The target is an IrrE N-terminal-like domain-containing protein from Nitrospirota: MVRIPNKVILPFGYHIMIRQVTDSEMDRQDSNADGIWDNEAKTIYIRKRLPVTRRRYILAHELGHAWLDWQHRYLDDGKARS

The starting binder is an antibody Fv: VH: QVQLQESGPGLVKPSETLSLTCTVSGFSVTSSNQHWVRQAPGKGLEWLGVISKSGSTTYNTPFTSRLTISVDTSKNQFSLKLSSVTAADTAVYYCARLHIFPLDHWGQGTLVTVSS VL: EIVLTQSPDFQSVTPKEKVTITCRASQSVDFMLHWYQQKPDQSPKLLIKHASTLLSGIPSRFSGSGSGTDFTLTINSLEAEDAATYYCQQGKELPPTFGQGTKLEIK

Backbone model:
Amino acid sequence: MVRIPNKVILPFGYHIMIRQVTDSEMDRQDSNADGIWDNEAKTIYIRKRLPVTRRRYILAHELGHAWLDWQHRYLDDGKARS
Amino acid sequence: QVQLQESGPGLVKPSETLSLTCTVSGFSVTSSNQHWVRQAPGKGLEWLGVISKSGSTTYNTPFTSRLTISVDTSKNQFSLKLSSVTAADTAVYYCARLHIFPLDHWGQGTLVTVSS
Amino acid sequence: EIVLTQSPDFQSVTPKEKVTITCRASQSVDFMLHWYQQKPDQSPKLLIKHASTLLSGIPSRFSGSGSGTDFTLTINSLEAEDAATYYCQQGKELPPTFGQGTKLEIK
């Protein structure tokens, strides 16, 4: 029972949304992409017609971008937070 | 910064071909899908077509026989040709970039008038 | 193709009042609904993407809501510079389509 979650929450109220999209929707953005990280909306988009193991790899890859944004926001101890 | 700028003749005779170029800066024309949209005076927005990152094109149904969209990667430009124009093709023509699903940046638009 | 119907077509509004514009899709567009503002003699400007995500630099008095077929753009406390035509646009499938527009004027 392995499911792709629709949300991941990191400390300090950082919510990452996960949306699965059709091939038609993703192809309008990038026909060569299986996943996209939208930093402004804190949302990961994944092609829903991929095998579940592939979707999990894509999710892990896109979560890497979200982790970098989270680290930038919350781990800069030498400066005023903004 | 992301910018798009339309250029081309502002006046085209009926039955001739309307030809416009969009010059982009702040991003590569091959990094996203590029769109053309038009707006007749006092009217709403009408989607014309798209050229994908790979060079594939899709045109709105009324324009499939008359519209050609192409890209020149060496000049960072994409273009529109609309053949056999009539007065009904008089409009402001916009080029626009698709980024993470919406058309996030638009050119300033160029008015093309079809008249004898 | 997916038809978007906006309501109202036109509205004259007193400054500082709340304005609500609706967009109804002929079939579900999930969250793939975007809002644009077009001031006279200007190109459209993206305000809200994916129904409710406010773009950077857009005043917080703008908000969007909805999913599926029914969507709303709200302006809480209208300002004079908000006089414009507002369009919804679906990005669910090709061809992308726009609503017919809602023109707001300030009394």
């Amino acid at each position: 029972m392995v499911r792709i979650p629709n949300k991941v929450i990191l400390p300090f109220g950082y919510h990452i949304m996960i949306r699965q999209v059709t091939d038609s929707e993703m192809d309008r953005q990038d026909s060569n992409a299986d996943g996209i990280w939208d930093n402004e909306a804190k949302t990961i988009y994944i092609r829903k017609r991929l095998p579940v193991t592939r979707r999990r790899y894509i999710l892990a890859h896109e979560l890497g971008h979200a982790w970098l944004d989270w680290q930038h926001r919350y781990l800069d101890d030498g400066k005023a937070r903004s | 910064q992301v910018q798009l700028q339309e250029s081309g003749p502002g006046l085209v005779k009926p039955s001739e071909t309307l030809s416009l170029t969009c010059t982009v800066s702040g991003f590569s024309v091959t990094s996203s899908n590029q769109h053309w949209v038009r707006q007749a005076p006092g009217k709403g927005l009408e989607w014309l077509g798209v050229i994908s990152k790979s060079g594939s094109t899709t045109y709105n149904t009324p324009f499939t026989s008359r519209l050609t969209i192409s890209v020149d990667t060496s000049k960072n430009q994409f273009s529109l040709k609309l053949s056999s124009v009539t007065a009904a093709d008089t409009a402001v023509y916009y080029c626009a970039r698709l980024h993470i699903f919406p058309l996030d940046h638009w050119g300033q638009g160029t008015l093309v008038t079809v008249s004898s | 193709e997916i038809v978007l119907t906006q309501s109202p077509d036109f509205q004259s509004v007193t400054p500082k009042e709340k304005v609500t514009i609706t967009c109804r899709a002929s079939q579900s567009v999930d969250f793939m609904l975007h809002w644009y503002q077009q001031k006279p003699d200007q190109s459209p400007k993206l305000l809200i993407k994916h129904a409710s995500t406010l773009l950077s630099g857009i005043p917080s008095r703008f908000s969007g809501s909805g999913s599926g077929t029914d969507f709303t753009l709200t302006i809480n406390s209208l300002e004079a510079e908000d006089a414009a035509t507002y369009y919804c646009q679906q990005g669910k499938e090709l061809p992308p389509t726009f609503g017919q527009g809602t023109k707001l004027e300030i009394k």

The site comprises a helical stretch from Glu25 to Gln29, loop residues including Asp30 and Glu40, and strands bearing Arg19, Val21, Asp38 and Tyr45. Binder residues are marked HC (heavy chain) or LC (light chain) and numbered sequentially along each chain; unmarked residues are the target's. All structures and outcomes come from comparing computed models, not from measurement.

## Mutant 1

True or false: HC L98D+H99S+F101Y weakens binding.

Prediction: True, greatly. HC Leu98 and HC Phe101 originally rest against Gln29, which HC His99 only grazes. The mutant cannot be placed reliably on the target, so contacts cannot identify a culprit. The starting sequence remains the working design.

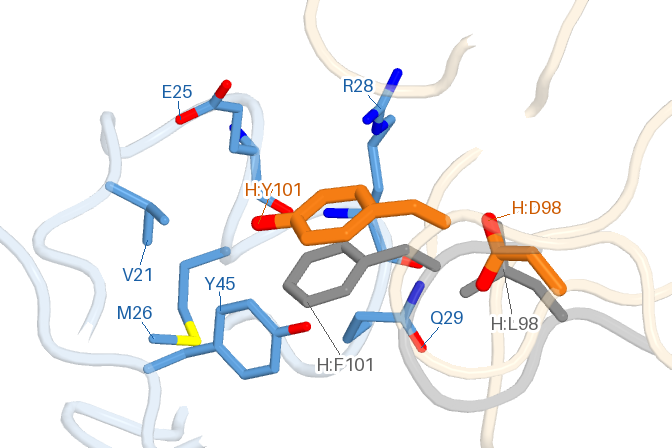
HC F101Y and HC L98D near Gln29 and Tyr45, with old side chains gray, new ones orange and target residues blue. Only one of the repeated predictions is pictured each time, with dashes for its possible hydrogen bonds; a bond that most other predictions lack is treated as absent in the text.

## Mutant 2

Should HC F101W go into affinity maturation?

Prediction: Yes, it boosts binding greatly. Tryptophan keeps phenylalanine's backbone hydrogen bond to Gln29 and its packing against Gln29 and Tyr45. It also reaches Glu25 and Met26 and hydrogen-bonds to the Glu25 backbone, while LC Lys92 gains a salt bridge to Glu25. The larger ring and its NH donor apparently suit this helix. The substitution is kept.

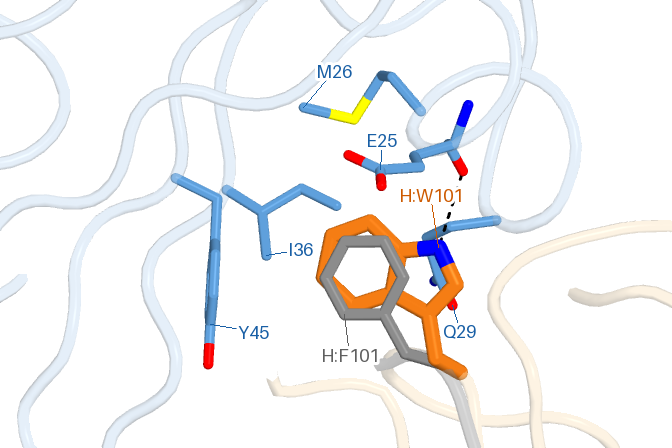
HC F101W beside Glu25, Met26, Gln29 and Tyr45.

## Mutant 3

If you tried LC G91S+P96D, what would you anticipate?

Prediction: Better binding. LC Ser91 preserves glycine's backbone hydrogen bond to Arg28, and LC Asp96 forms a salt bridge with that arginine where proline had no lasting contact. HC Trp101 also settles against Arg28. Surrounding the arginine more fully may help, though neither substitution can be credited alone. Both join the working design.

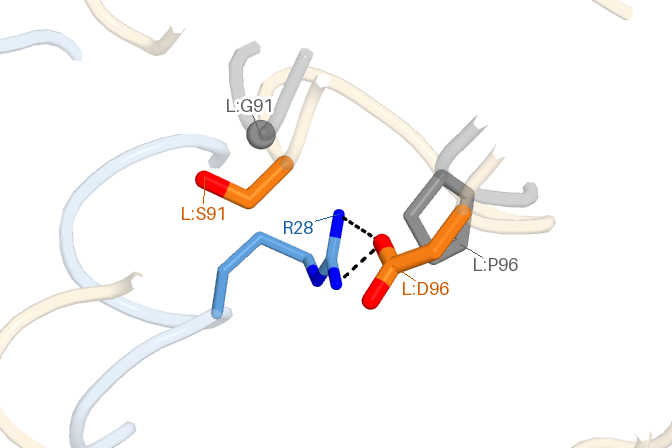
LC G91S+P96D around Arg28.

## Mutant 4

Does LC M32F+D96P reduce affinity?

Prediction: No, it stays about level. LC Phe32 lies against Glu25 as methionine did, while restoring LC Pro96 removes the Arg28 salt bridge. Either that bridge is worth little or other changes compensate. The working design stands.

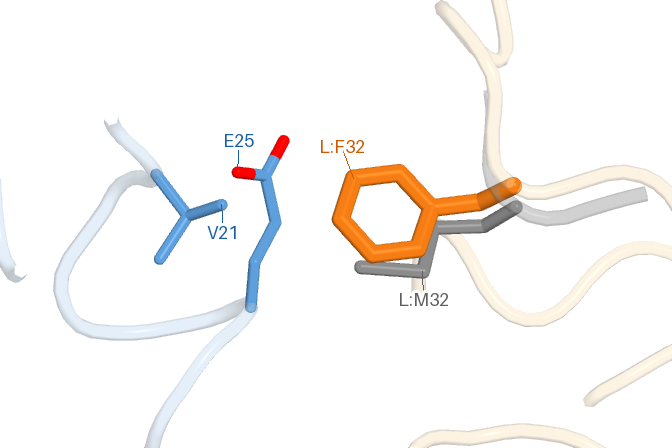
LC M32F near Val21 and Glu25.

## Mutant 5

In your view, is LC L55N+S56Y+S91W a gain or a loss for binding?

Prediction: A heavy loss. Beforehand, LC Leu55 and LC Ser56 contact Glu40, and the LC Ser91 backbone bonds to Arg28. Afterward, no dependable binding arrangement emerges. Tryptophan might crowd Arg28, but the three effects cannot be separated. None is kept.

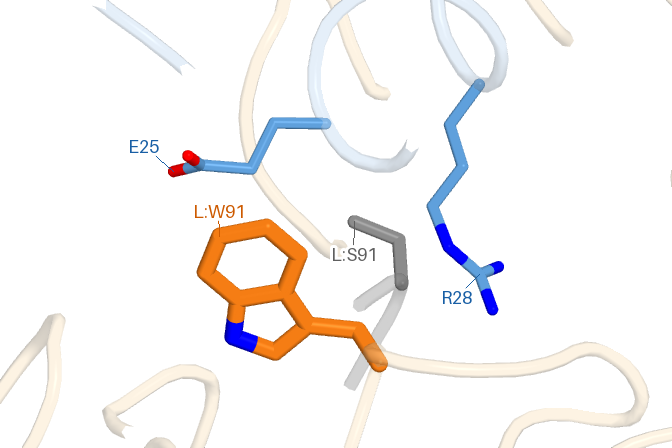
LC S91W near Glu25 and Arg28.

## Mutant 6

Should we consider HC K53A + LC F31R+L94K a downgrade from the working design?

Prediction: Yes, a severe one. HC Ala53 gives up lysine's salt bridge to Asp30. LC Arg31 loses phenylalanine's packing against Val21 and Tyr45 and brings positive charge beside Arg19. LC Lys94 still touches Arg28. Poorer packing and charge matching probably share the blame, and the mutant is dropped.

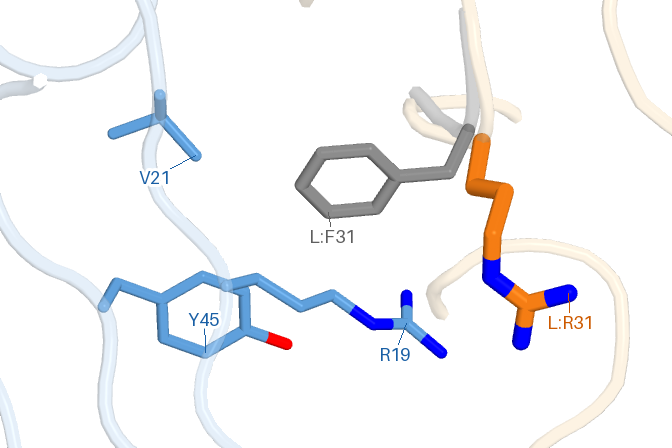
LC F31R beside Arg19, Val21 and Tyr45.

## Mutant 7

True or false: HC W101N + LC M32N+K49H makes a weaker binder.

Prediction: True, far weaker. The outgoing residues supply the tryptophan's helix contacts, methionine's packing against Glu25, and lysine's salt bridges to Asp38 and Glu40. Smaller replacements plausibly cannot, but the model is too uncertain to show their contacts. Nothing carries forward.

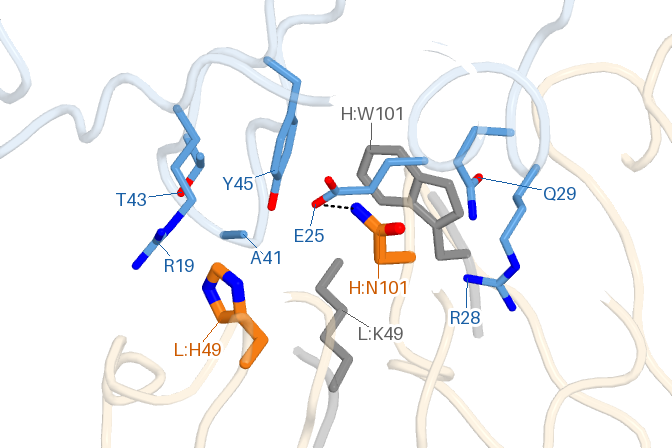
HC W101N and LC K49H with Glu25, Gln29, Ala41 and Tyr45.

## Mutant 8

Does LC F31D+H50S+L94W belong in affinity maturation?

Prediction: No, it badly undermines binding. LC Asp31 trades aromatic packing for a salt bridge to Arg19, LC Ser50 loses histidine's hydrogen bond and packing with Tyr45, and LC Trp94 meets Arg28 as leucine did. HC Trp101 also loses its Glu25 hydrogen bond. The new charge pair seemingly cannot repay these losses, and all three are discarded.

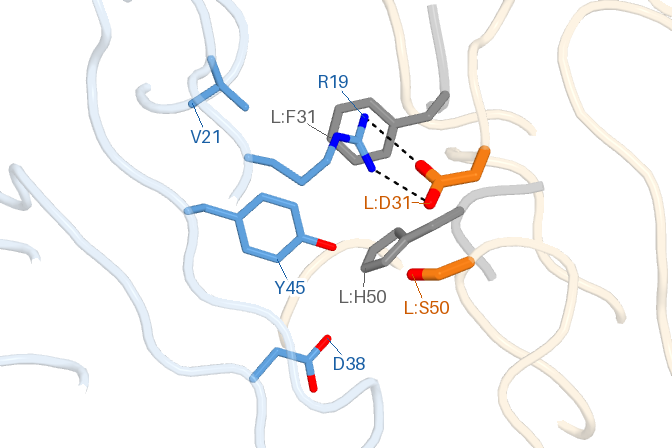
LC F31D and LC H50S near Arg19, Val21 and Tyr45.

## Mutant 9

What would you expect from HC S54E + LC M32F+L94S?

Prediction: An improvement in binding. Unlike the shorter serine, HC Glu54 reaches the target, hydrogen-bonding to Ser31 and Asn32 despite the like charge of nearby Asp30. LC Phe32 maintains contact with Glu25, while LC Ser94 largely releases Arg28. The new hydrogen bonds are a plausible cause, though not isolated. All three enter the working design.

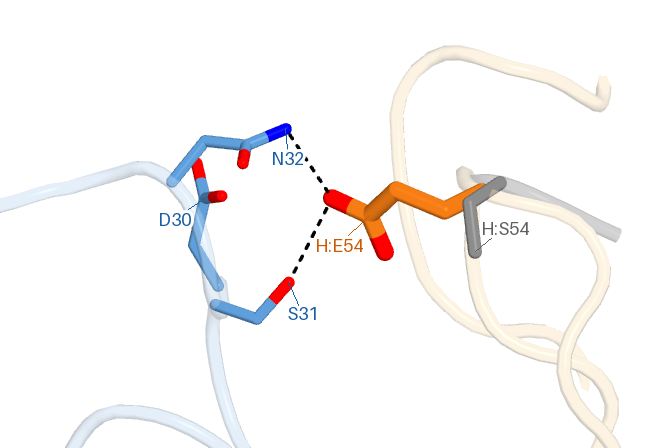
HC S54E beside Asp30, Ser31 and Asn32.

## Mutant 10

Does LC E93S lower affinity?

Prediction: No, it leaves it much as it is. Both glutamate and serine merely brush Arg28, suggesting that this charge contributes little. It is not adopted.

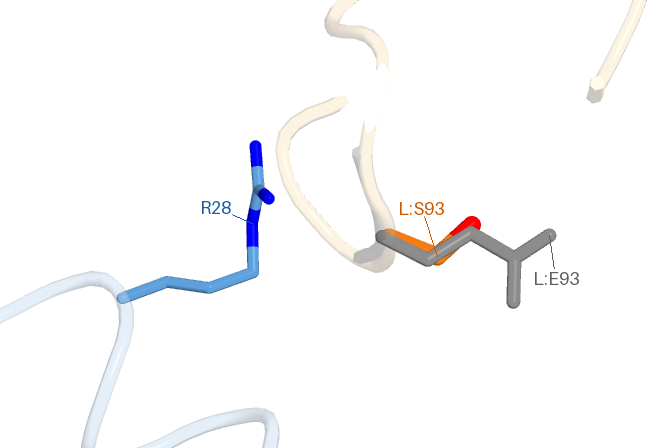
LC E93S near Arg28.

## Mutant 11

Would you call HC S32A a gain or a loss?

Prediction: Neither; a wash. This position has no steady hold on the target with either residue, which probably makes the hydroxyl dispensable. The working design keeps serine.

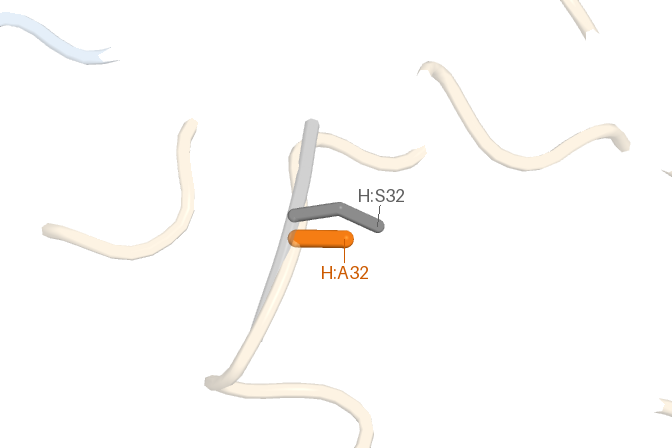
HC S32A, with no target residue close enough to draw.

## Mutant 12

Is LC S94D a step down from the working design?

Prediction: No, essentially a lateral move. Aspartate turns a glancing contact with Arg28 into a salt bridge. Since LC Asp96 already pairs with that arginine, a second acid may only repay the cost of shedding its water. Serine stays.

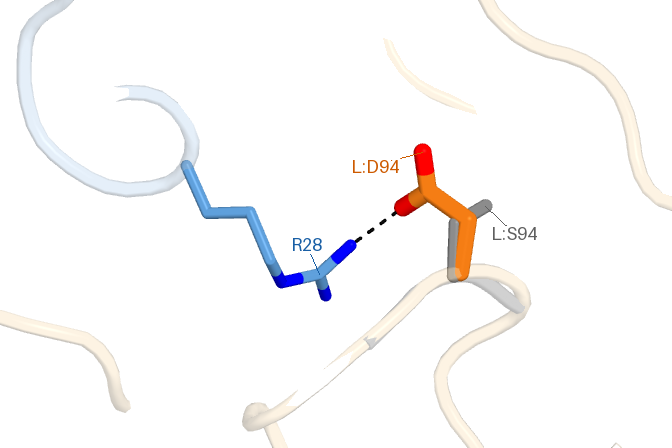
LC S94D beside Arg28.

## Mutant 13

True or false: LC D96W loosens binding.

Prediction: True, by a wide margin. The salt bridge to Arg28 gives way to packing against it. Because the earlier mutant containing LC D96P loses the same bridge without declining, tryptophan's bulk is the likelier problem. Aspartate remains.

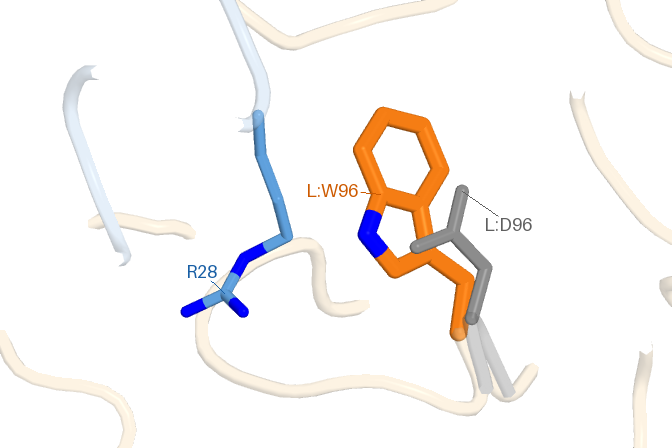
LC D96W beside Arg28.

## Mutant 14

Should LC K49M advance to affinity maturation?

Prediction: No, it sharply weakens binding. This framework lysine forms salt bridges with Asp38 and Glu40. Methionine, similar in length but neutral, only rests against Glu40 and Ala41, so the positive charge appears to be what this acidic patch needs. Lysine is retained.

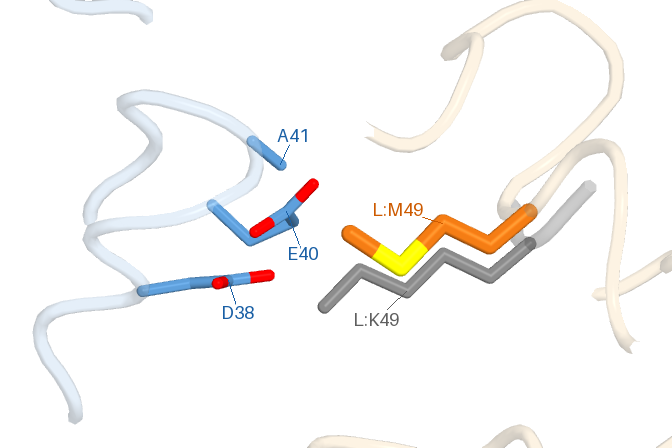
LC K49M near Asp38, Glu40 and Ala41.

## Mutant 15

If you made LC L54F+D96T, what would happen to binding?

Prediction: Essentially no change. LC position 54 only skims Glu40 either way. LC Thr96 loses the Arg28 salt bridge, while LC Lys92 gains a backbone hydrogen bond to that arginine. Again the bridge looks replaceable. Neither substitution is taken up.

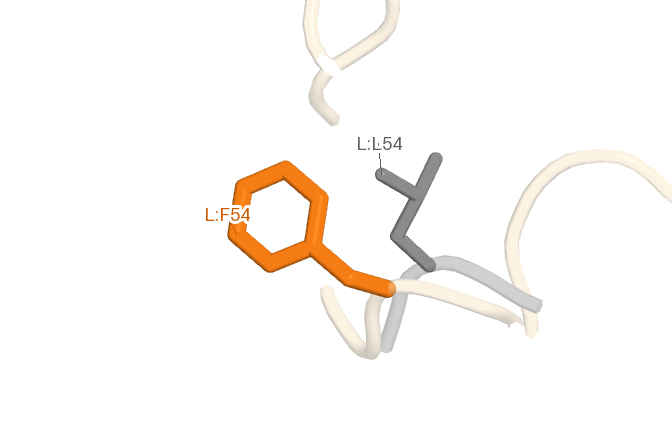
LC L54F, with no target residue within drawing range.

## Mutant 16

Does HC W101F reduce affinity?

Prediction: Yes, it does. Phenylalanine still holds Gln29 and Tyr45 but loses the hydrogen bond to the Glu25 backbone and the packing against Glu25, Met26 and Arg28. This reversal supports the value of the larger ring, and tryptophan stays.

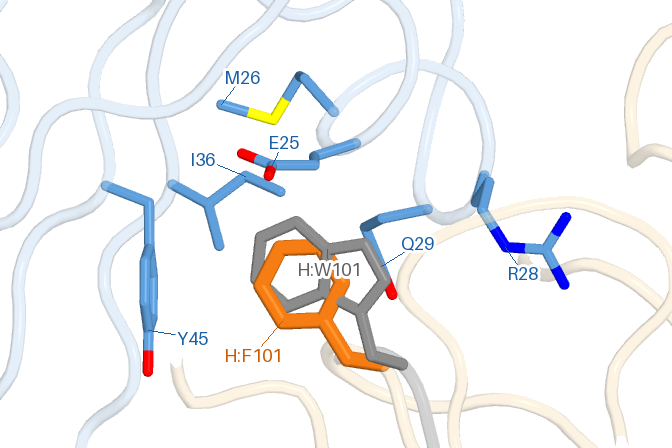
HC W101F among Glu25, Met26, Arg28, Gln29 and Tyr45.

## Mutant 17

Do you judge HC K53Y+I100Q+W101H a gain or a loss for binding?

Prediction: A large loss. HC Tyr53 exchanges the Asp30 salt bridge for contacts with Ser31 and Asn32. HC Gln100 and HC His101 lose their predecessors' packing and backbone hydrogen bonds to Gln29, and the binder shifts on the target. The old hydrophobic pair may anchor its orientation. The mutant is set aside.

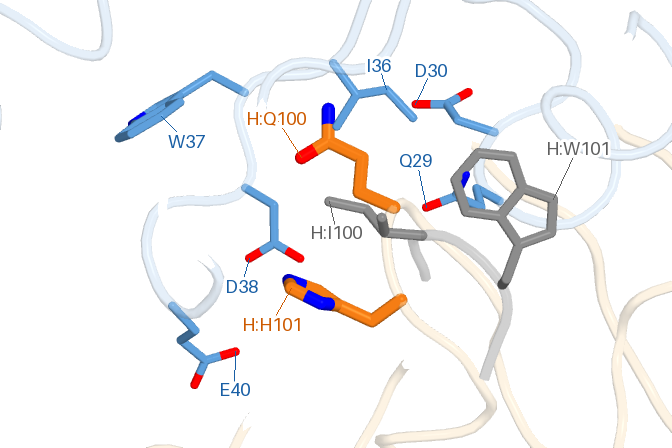
HC W101H and HC I100Q near Gln29, Asp30 and Asp38, with the old binder overlaid on the new pose.

## What this target wants

The best design is mutant 9, predicted to bind far better than the start and carrying HC S54E+F101W and LC M32F+G91S+L94S+P96D: VH: QVQLQESGPGLVKPSETLSLTCTVSGFSVTSSNQHWVRQAPGKGLEWLGVISKEGSTTYNTPFTSRLTISVDTSKNQFSLKLSSVTAADTAVYYCARLHIWPLDHWGQGTLVTVSS VL: EIVLTQSPDFQSVTPKEKVTITCRASQSVDFFLHWYQQKPDQSPKLLIKHASTLLSGIPSRFSGSGSGTDFTLTINSLEAEDAATYYCQQSKESPDTFGQGTKLEIK

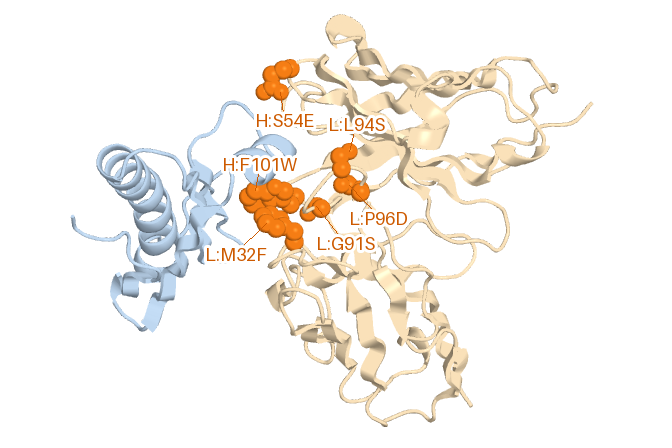
The final complex, with the target pale blue, the binder pale orange and side chains changed from the start as orange spheres.

The predictions most clearly favor tryptophan at HC 101, spanning the helix and Tyr45, and positively charged lysine at LC 49, facing Asp38 and Glu40. Single substitutions support both.

On the less direct evidence of combined substitutions, they favor aromatic LC Phe31 and LC His50 around Tyr45, hydrophobic HC Ile100, positive HC Lys53 opposite Asp30, and hydrogen-bonding HC Glu54 near Ser31 and Asn32. Beside Arg28, compact residues at LC 91, 94 and 96 appear to suit the site.

The models disfavor shrinking HC 101, neutralizing LC 49 and placing tryptophan at LC 96. An added salt bridge does not by itself promise stronger predicted binding, particularly when it replaces aromatic packing.